# Side-chain swaps in a nanobody against a single-strand DNA-binding protein

The target is the single-strand DNA-binding protein from Pseudobutyrivibrio.

Target sequence: MLNEFRFLGRLAGDPVIAEKYTRFPLAVKQDKRGDVEVETDFFNMTCFGNTKKVVDEYLSEGKGKLVLVSGGVRNNTYEKDGEKKYEISFIVDRIDFCEKA

Starting nanobody, numbered sequentially along its chain: QVQLVESGGGLVQAGGSLRLSCAASGFTFTILEATWYRQAPGKEREWVAAIDFYGGETHYADSVKGRFTISRDNAKNTVYLQMNSLKPEDTAVYYCNVRILTEGFDFERYWGQGTQVTVSA

This is the structural model for those sequences.
Amino acid sequence: MLNEFRFLGRLAGDPVIAEKYTRFPLAVKQDKRGDVEVETDFFNMTCFGNTKKVVDEYLSEGKGKLVLVSGGVRNNTYEKDGEKKYEISFIVDRIDFCEKA
Amino acid sequence: QVQLVESGGGLVQAGGSLRLSCAASGFTFTILEATWYRQAPGKEREWVAAIDFYGGETHYADSVKGRFTISRDNAKNTVYLQMNSLKPEDTAVYYCNVRILTEGFDFERYWGQGTQVTVSA
């Protein structure tokens, strides 16, 4: 079954690096709609294995850098303080750097 | 946890100036973006000005363009709205809205309580 996302966006902050995973906030700008306010969507990107290594090496101070991120989307259920939580996870498979001169 | 403290409102004559401040305090966090809104009596809340998280790109409603300037000081976690050439039509309660990134990696949105701006003829 097809399950993929692709975002063009800028890191909204530096990655948070843990032993087994790395997460970074990605800002994806919405298209303008008339004269109304422009909103940015923010998504948490989660990296394991080889993509974690790439992010740790090249994006550790990557706030503001423009990247093309693709991967798969997962439903995630977990407990926090005895309460069940439900979230959507964006698991990164590929990062392309879109740096401009 | 996060508190927004708005200040700088008040009574001013037409043609005058005011500078609104929206100071964010609390645990460690990053201000991602900020927006000023206003609401006059009997009217819907309207968007006024916005500043993005990176590079400081600013946007303005047509009714305030050229007169109002949004800015921010990340070191003080404070957002400003400089209002020049004020008109009676600018009379409203002004609200600061900020989007933050917490240490828990949550994207949260906070509203200030509002500050009254009254512009007399």

All structures and binding outcomes here are computed predictions, not measurements.

## F53->L

Problem: F53 lies in CDR2 of the starting nanobody, our initial template, which docks too uncertainly to assign contacts. Does F53->L leave predicted binding unchanged?

Solution: No, predicted binding goes down. The leucine variant has no reliable placement either, so contacts cannot explain the drop.

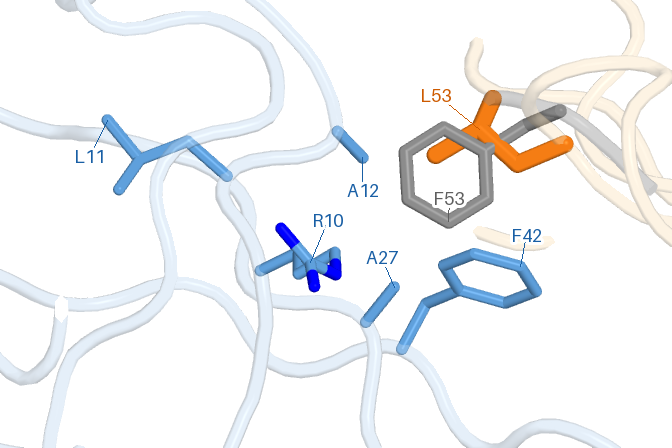
F53->L with target R10, L11, A12, A27 and F42, showing the old side chain in gray, the new in orange and target residues in blue. Only one of the repeated predictions is pictured each time, with dashes for its possible hydrogen bonds; the description keeps to bonds found in a majority of the models.

## R109->Y

Problem: Binder R109, in CDR3, has no established partner. Does R109->Y reduce predicted affinity for the target?

Solution: Yes, it reduces it in the model. Trading a positive charge for an aromatic ring leaves the docking unresolved and the cause unknown.

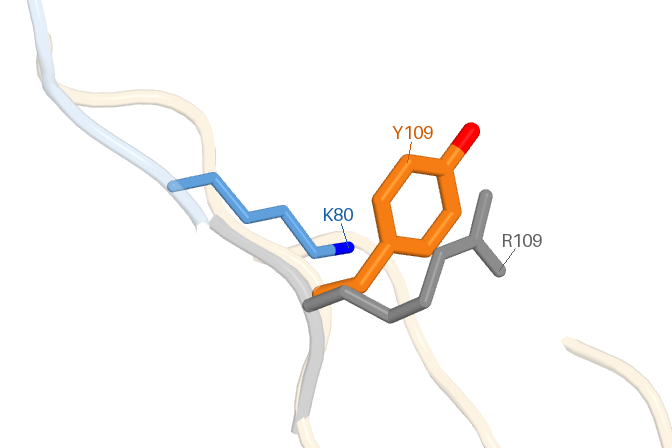
R109->Y with target K80, the old binder laid onto the new pose.

## L101->S

Problem: The contacts of CDR3 residue L101 are undefined. Claim: the L101->S variant is a better predicted binder than the template. Agree or disagree?

Solution: Disagree; it is predicted to bind worse. With the small, polar serine there is still no dependable complex to interpret.

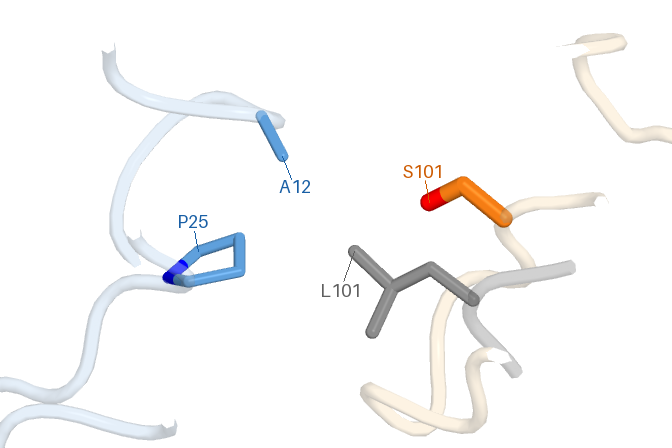
L101->S with target A12 and P25.

## E57->Y

Problem: Binder E57 sits in CDR2, its partners uncertain. Does E57->Y leave modelled binding unchanged?

Solution: No, modelled binding goes down. The swap removes a negative charge and adds bulk, but the placement remains too doubtful to say which matters.

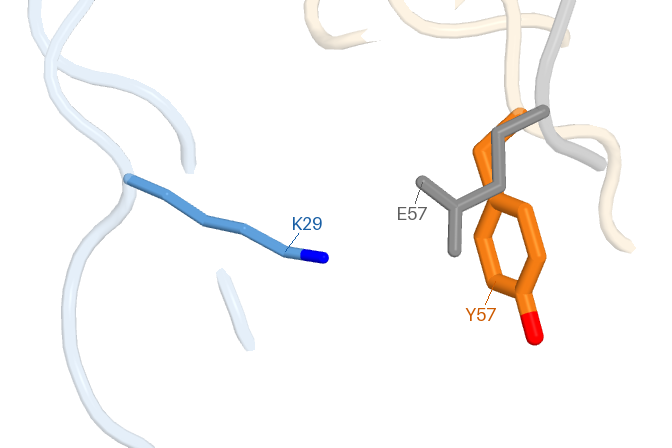
E57->Y with target K29.

## F105->W

Problem: Binder F105, in CDR3, has no contacts that can be trusted. Does F105->W reduce the expected affinity?

Solution: No, it raises the expected affinity, and a well-defined complex emerges. W105 rests against target V16, R23, F24, P25 and N44, and its backbone hydrogen-bonds to N44. The larger indole probably covers enough of this partly nonpolar patch to anchor the loop. This variant becomes the template.

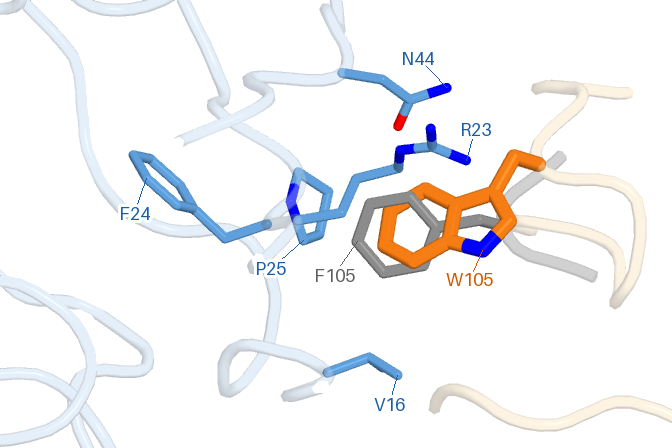
F105->W with target V16, R23, F24, P25 and N44.

## L32->F

Problem: In CDR1, L32 lies against target F42. Claim: the L32->F variant is a better predicted binder than the template. Agree or disagree?

Solution: Disagree; it is predicted to bind far worse, and the docking becomes uncertain again. Pairing aromatic rings can be favorable, but this site may lack room for a rigid phenyl group.

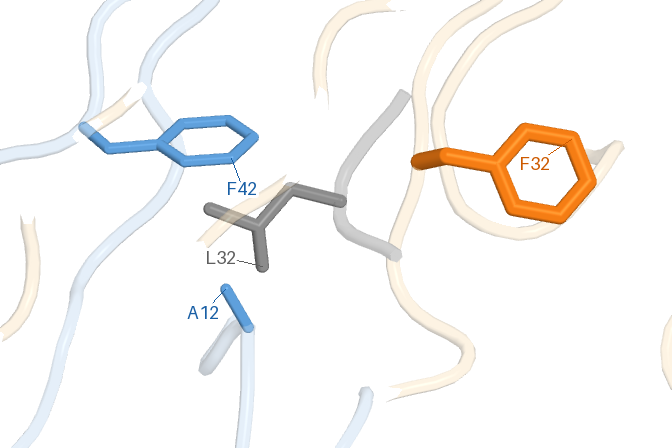
L32->F with target A12 and F42.

## F107->I

Problem: CDR3 residue F107 nestles among target P25, F42, F43 and N44. Does F107->I leave computed binding unchanged?

Solution: No, computed binding falls sharply, and no reliable arrangement remains. Isoleucine is also hydrophobic, so the size and flat face of the ring probably matter.

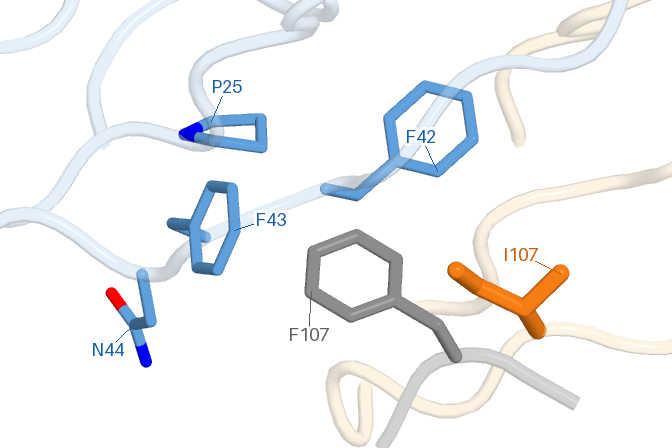
F107->I with target P25, F42, F43 and N44.

## F107->S

Problem: Does F107->S, replacing the same CDR3 ring that meets target P25, F42, F43 and N44, reduce predicted affinity?

Solution: Yes, it greatly reduces predicted affinity, and the binder cannot be placed with confidence. Serine is probably too short and polar to replace the ring's packing.

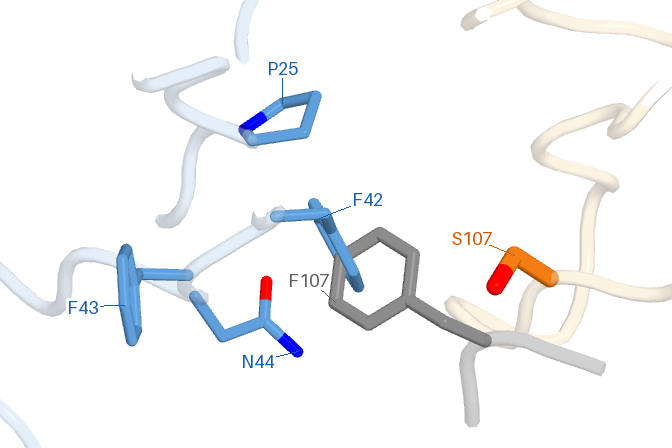
F107->S with target P25, F42, F43 and N44.

## F53->D

Problem: In the current template, CDR2 residue F53 contacts target L11, A12, A27 and G64. Claim: the F53->D variant is a better predicted binder. Agree or disagree?

Solution: Agree, it is predicted to bind far better. D53 forms a salt bridge with target K63. Elsewhere, binder D52 gains a salt bridge with target K29, and binder E33 now touches and hydrogen-bonds to target T40. Replacing the bulky ring with a short acid seems to let CDR1 and CDR2 settle against a lysine-bearing surface. D53 joins W105 in the template.

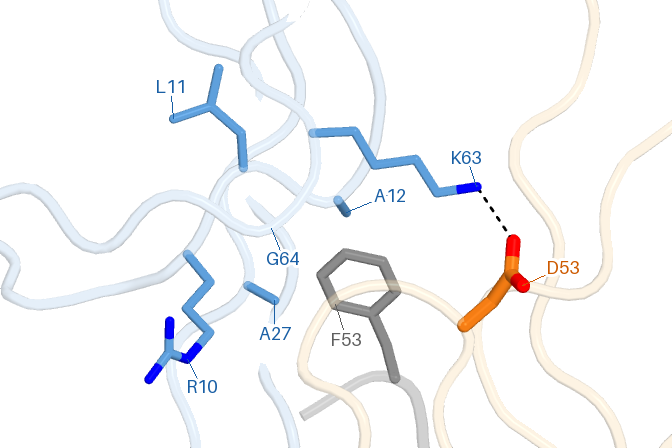
F53->D with target R10, L11, A12, A27, K63 and G64.

## W105->Y

Problem: In CDR3, W105 covers target V16, R23, F24, P25 and N44, with a backbone hydrogen bond to N44. Does W105->Y leave predicted binding unchanged?

Solution: No, predicted binding drops steeply, and the complex loses its clear geometry. Tyrosine, like the original phenylalanine, has a single ring and probably cannot span the patch as tryptophan does.

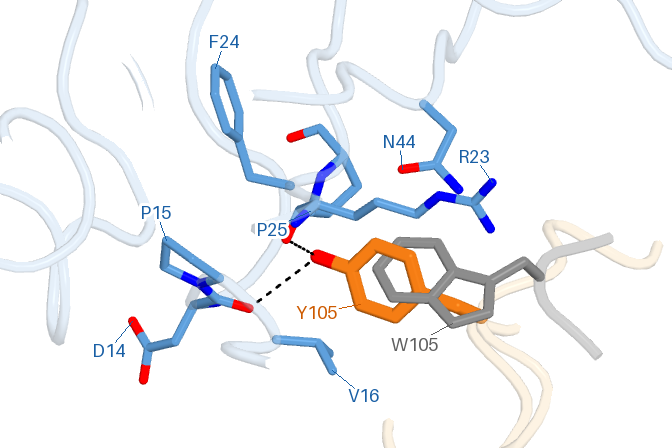
W105->Y with target D14, P15, V16, R23, F24, P25 and N44.

## F107->G

Problem: Binder F107 still presses against target P25, F42, F43 and N44. Does F107->G reduce the modelled affinity?

Solution: Yes, modelled affinity is much lower, with no trustworthy docking. Glycine removes the side chain and may loosen CDR3, a loss that the CDR2 salt bridges apparently cannot offset.

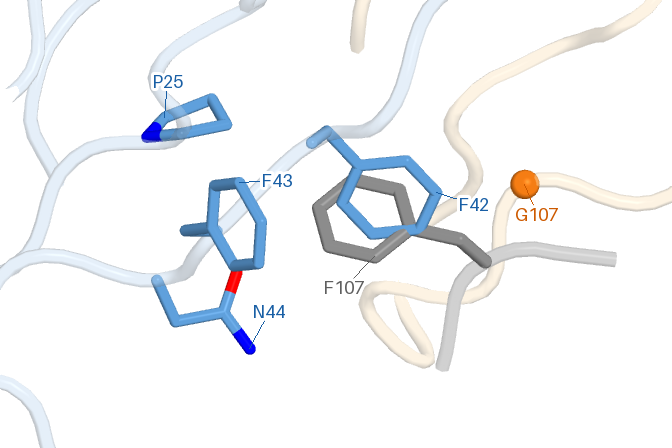
F107->G with target P25, F42, F43 and N44.

## E33->S

Problem: CDR1 residue E33 hydrogen-bonds to target T40 and leans on T40 and F42. Claim: the E33->S variant is a better predicted binder than the template. Agree or disagree?

Solution: Disagree; it is predicted to bind worse. S33 only grazes target F42, and the salt bridge from binder D52 to target K29 disappears. A new one from binder R109 to target E39 does not make up the difference. Serine likely lacks the reach to engage target T40.

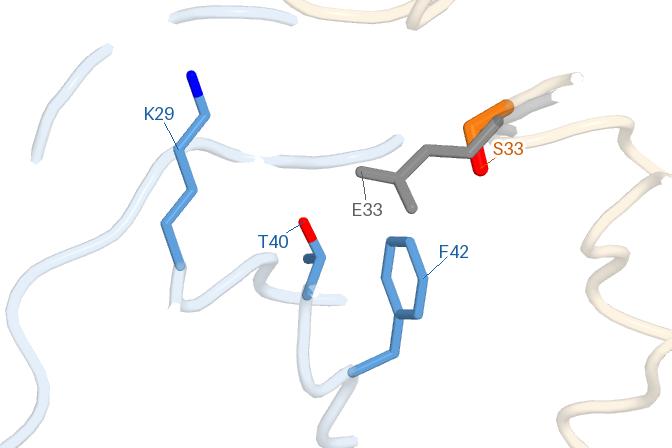
E33->S with target K29, T40 and F42.

## F107->I with D53 present

Problem: Binder F107 contacts target P25, F42, F43 and N44. With D53 now in the template, does F107->I leave computed binding unchanged?

Solution: No, computed binding goes down by a wide margin. This time the complex can be interpreted: I107 retains only target F42. Binder L101 also loses target P25, and binder W105 loses its backbone hydrogen bond to target N44. The phenyl ring thus appears to position its CDR3 neighbors as well as making its own contacts.

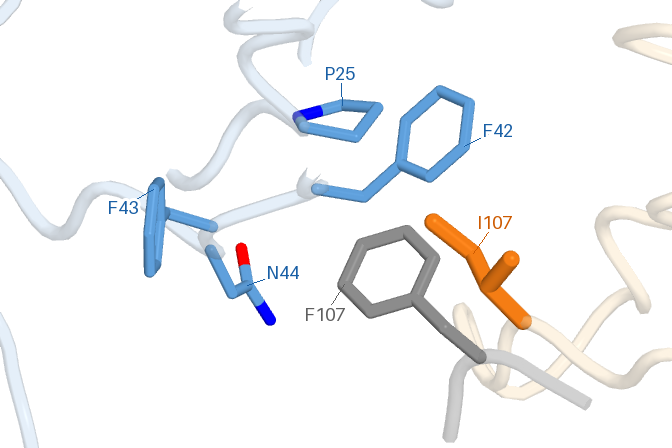
F107->I with target P25, F42, F43 and N44.

## L101->V

Problem: In CDR3, L101 rests on target P25. Does L101->V reduce the expected affinity?

Solution: Yes, expected affinity is greatly reduced. V101 makes no consistent contact with the target, and binder F107 loses target F43. Valine is shorter and branches nearer the backbone, so it probably falls short of the proline and disturbs the loop's packing.

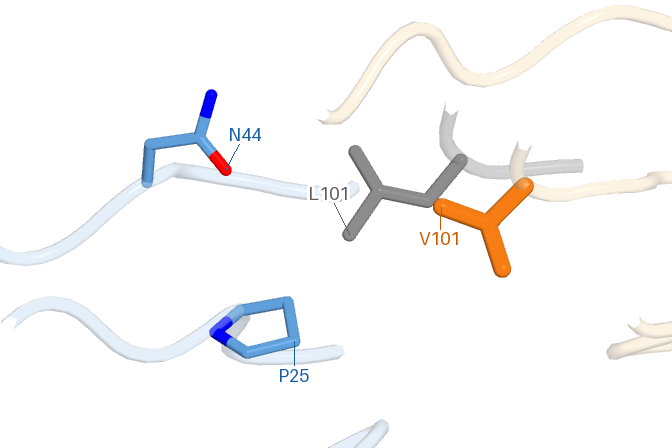
L101->V with target P25 and N44.

## G55->A

Problem: CDR2 residue G55 just brushes target R10. Claim: the G55->A variant is a better predicted binder than the template. Agree or disagree?

Solution: Agree, it is predicted to bind better. A55 makes only light contact with target R10 and G64, but neighboring binder Y54 gains a backbone-to-backbone hydrogen bond with target G64. Alanine restricts backbone motion, so the benefit may come from steadying the loop. A55 is carried into the template.

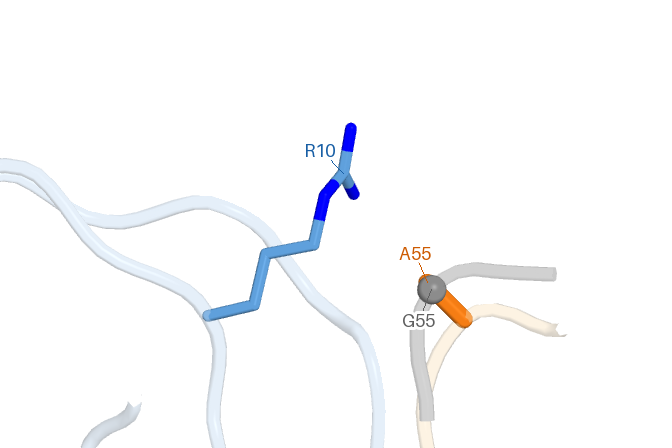
G55->A with target R10.

## W105->E

Problem: Binder W105 spreads across target V16, R23, F24, P25 and N44, its backbone bonded to N44. Does W105->E leave modelled binding unchanged?

Solution: No, modelled binding falls heavily, and the docking is no longer dependable. Glutamate could in principle pair with target R23, but this patch seems to need broad ring packing more than an opposite charge.

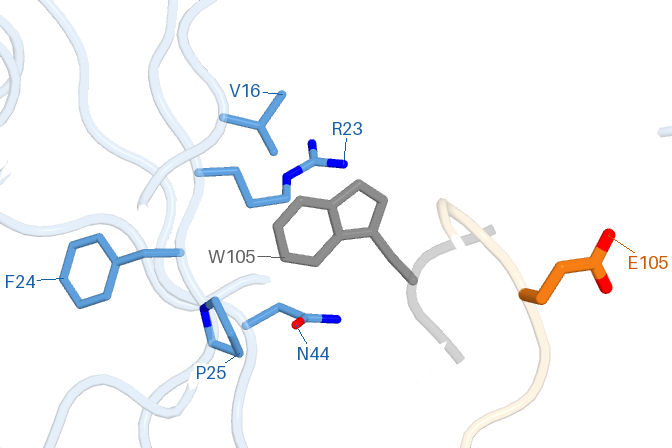
W105->E with target V16, R23, F24, P25 and N44, the variant laid onto the earlier design's pose.

## L32->N

Problem: In CDR1, L32 now sits against target A12 and F42. Does L32->N reduce predicted affinity?

Solution: Yes, it reduces predicted affinity severely. N32 hydrogen-bonds to the backbone of target A12, but binder Y54 loses its bond with target G64. Binder F107 gains target A12 while losing F43 and N44. The new polar contact seems a poor exchange for nonpolar packing that supports the other loops.

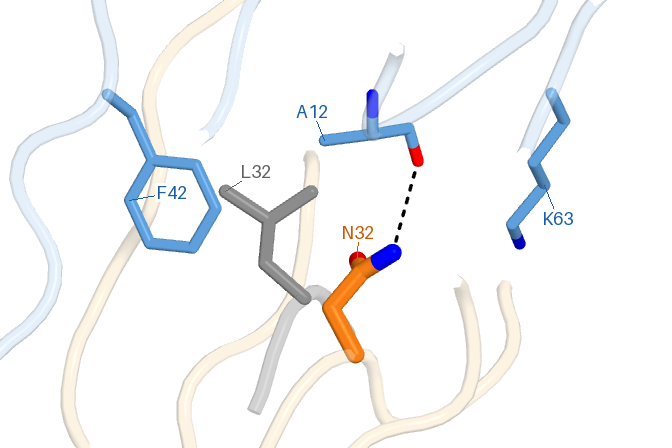
L32->N with target A12, F42 and K63.

## The resulting design

The best design carries F53->D, G55->A and F105->W. It has a confidently modelled interface and is predicted to bind far better than the starting nanobody.

Final sequence: QVQLVESGGGLVQAGGSLRLSCAASGFTFTILEATWYRQAPGKEREWVAAIDDYAGETHYADSVKGRFTISRDNAKNTVYLQMNSLKPEDTAVYYCNVRILTEGWDFERYWGQGTQVTVSA

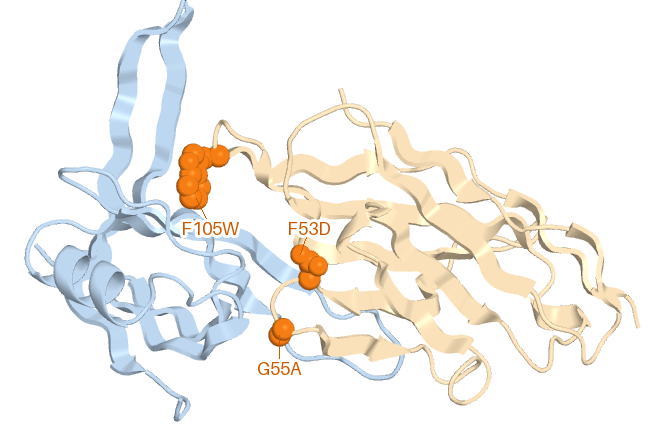
The whole final complex, with the target pale blue, the binder pale orange and side chains that differ from the start as orange spheres.

## What this target wants from a binder

The predictions favor large, well-fitted hydrophobic side chains in CDR3: tryptophan at 105 over target V16, R23 to P25 and N44; phenylalanine at 107 against target P25 and F42 to N44; and leucine at 101 reaching target P25. In CDR1 they favor leucine at 32 beside target A12 and F42, and glutamate at 33, long enough to hydrogen-bond to target T40.

In CDR2 they favor acids facing lysines, with binder D53 meeting target K63, and binder D52 and E57 meeting target K29. Alanine is preferred to glycine at 55, probably because it helps binder Y54 bond to the target backbone. Binder Y37 and W47 also contact target E37, binder H59 meets target V38, and binder R99 meets target T40 and F42, though no swap tests these residues, D52 or Y54.

The predictions argue against shrinking binder positions 33, 101, 105 or 107, and against a ring or a polar amide at 32. Even conservative-looking swaps are costly in the hydrophobic cluster, where shape and reach appear to matter as much as chemical class.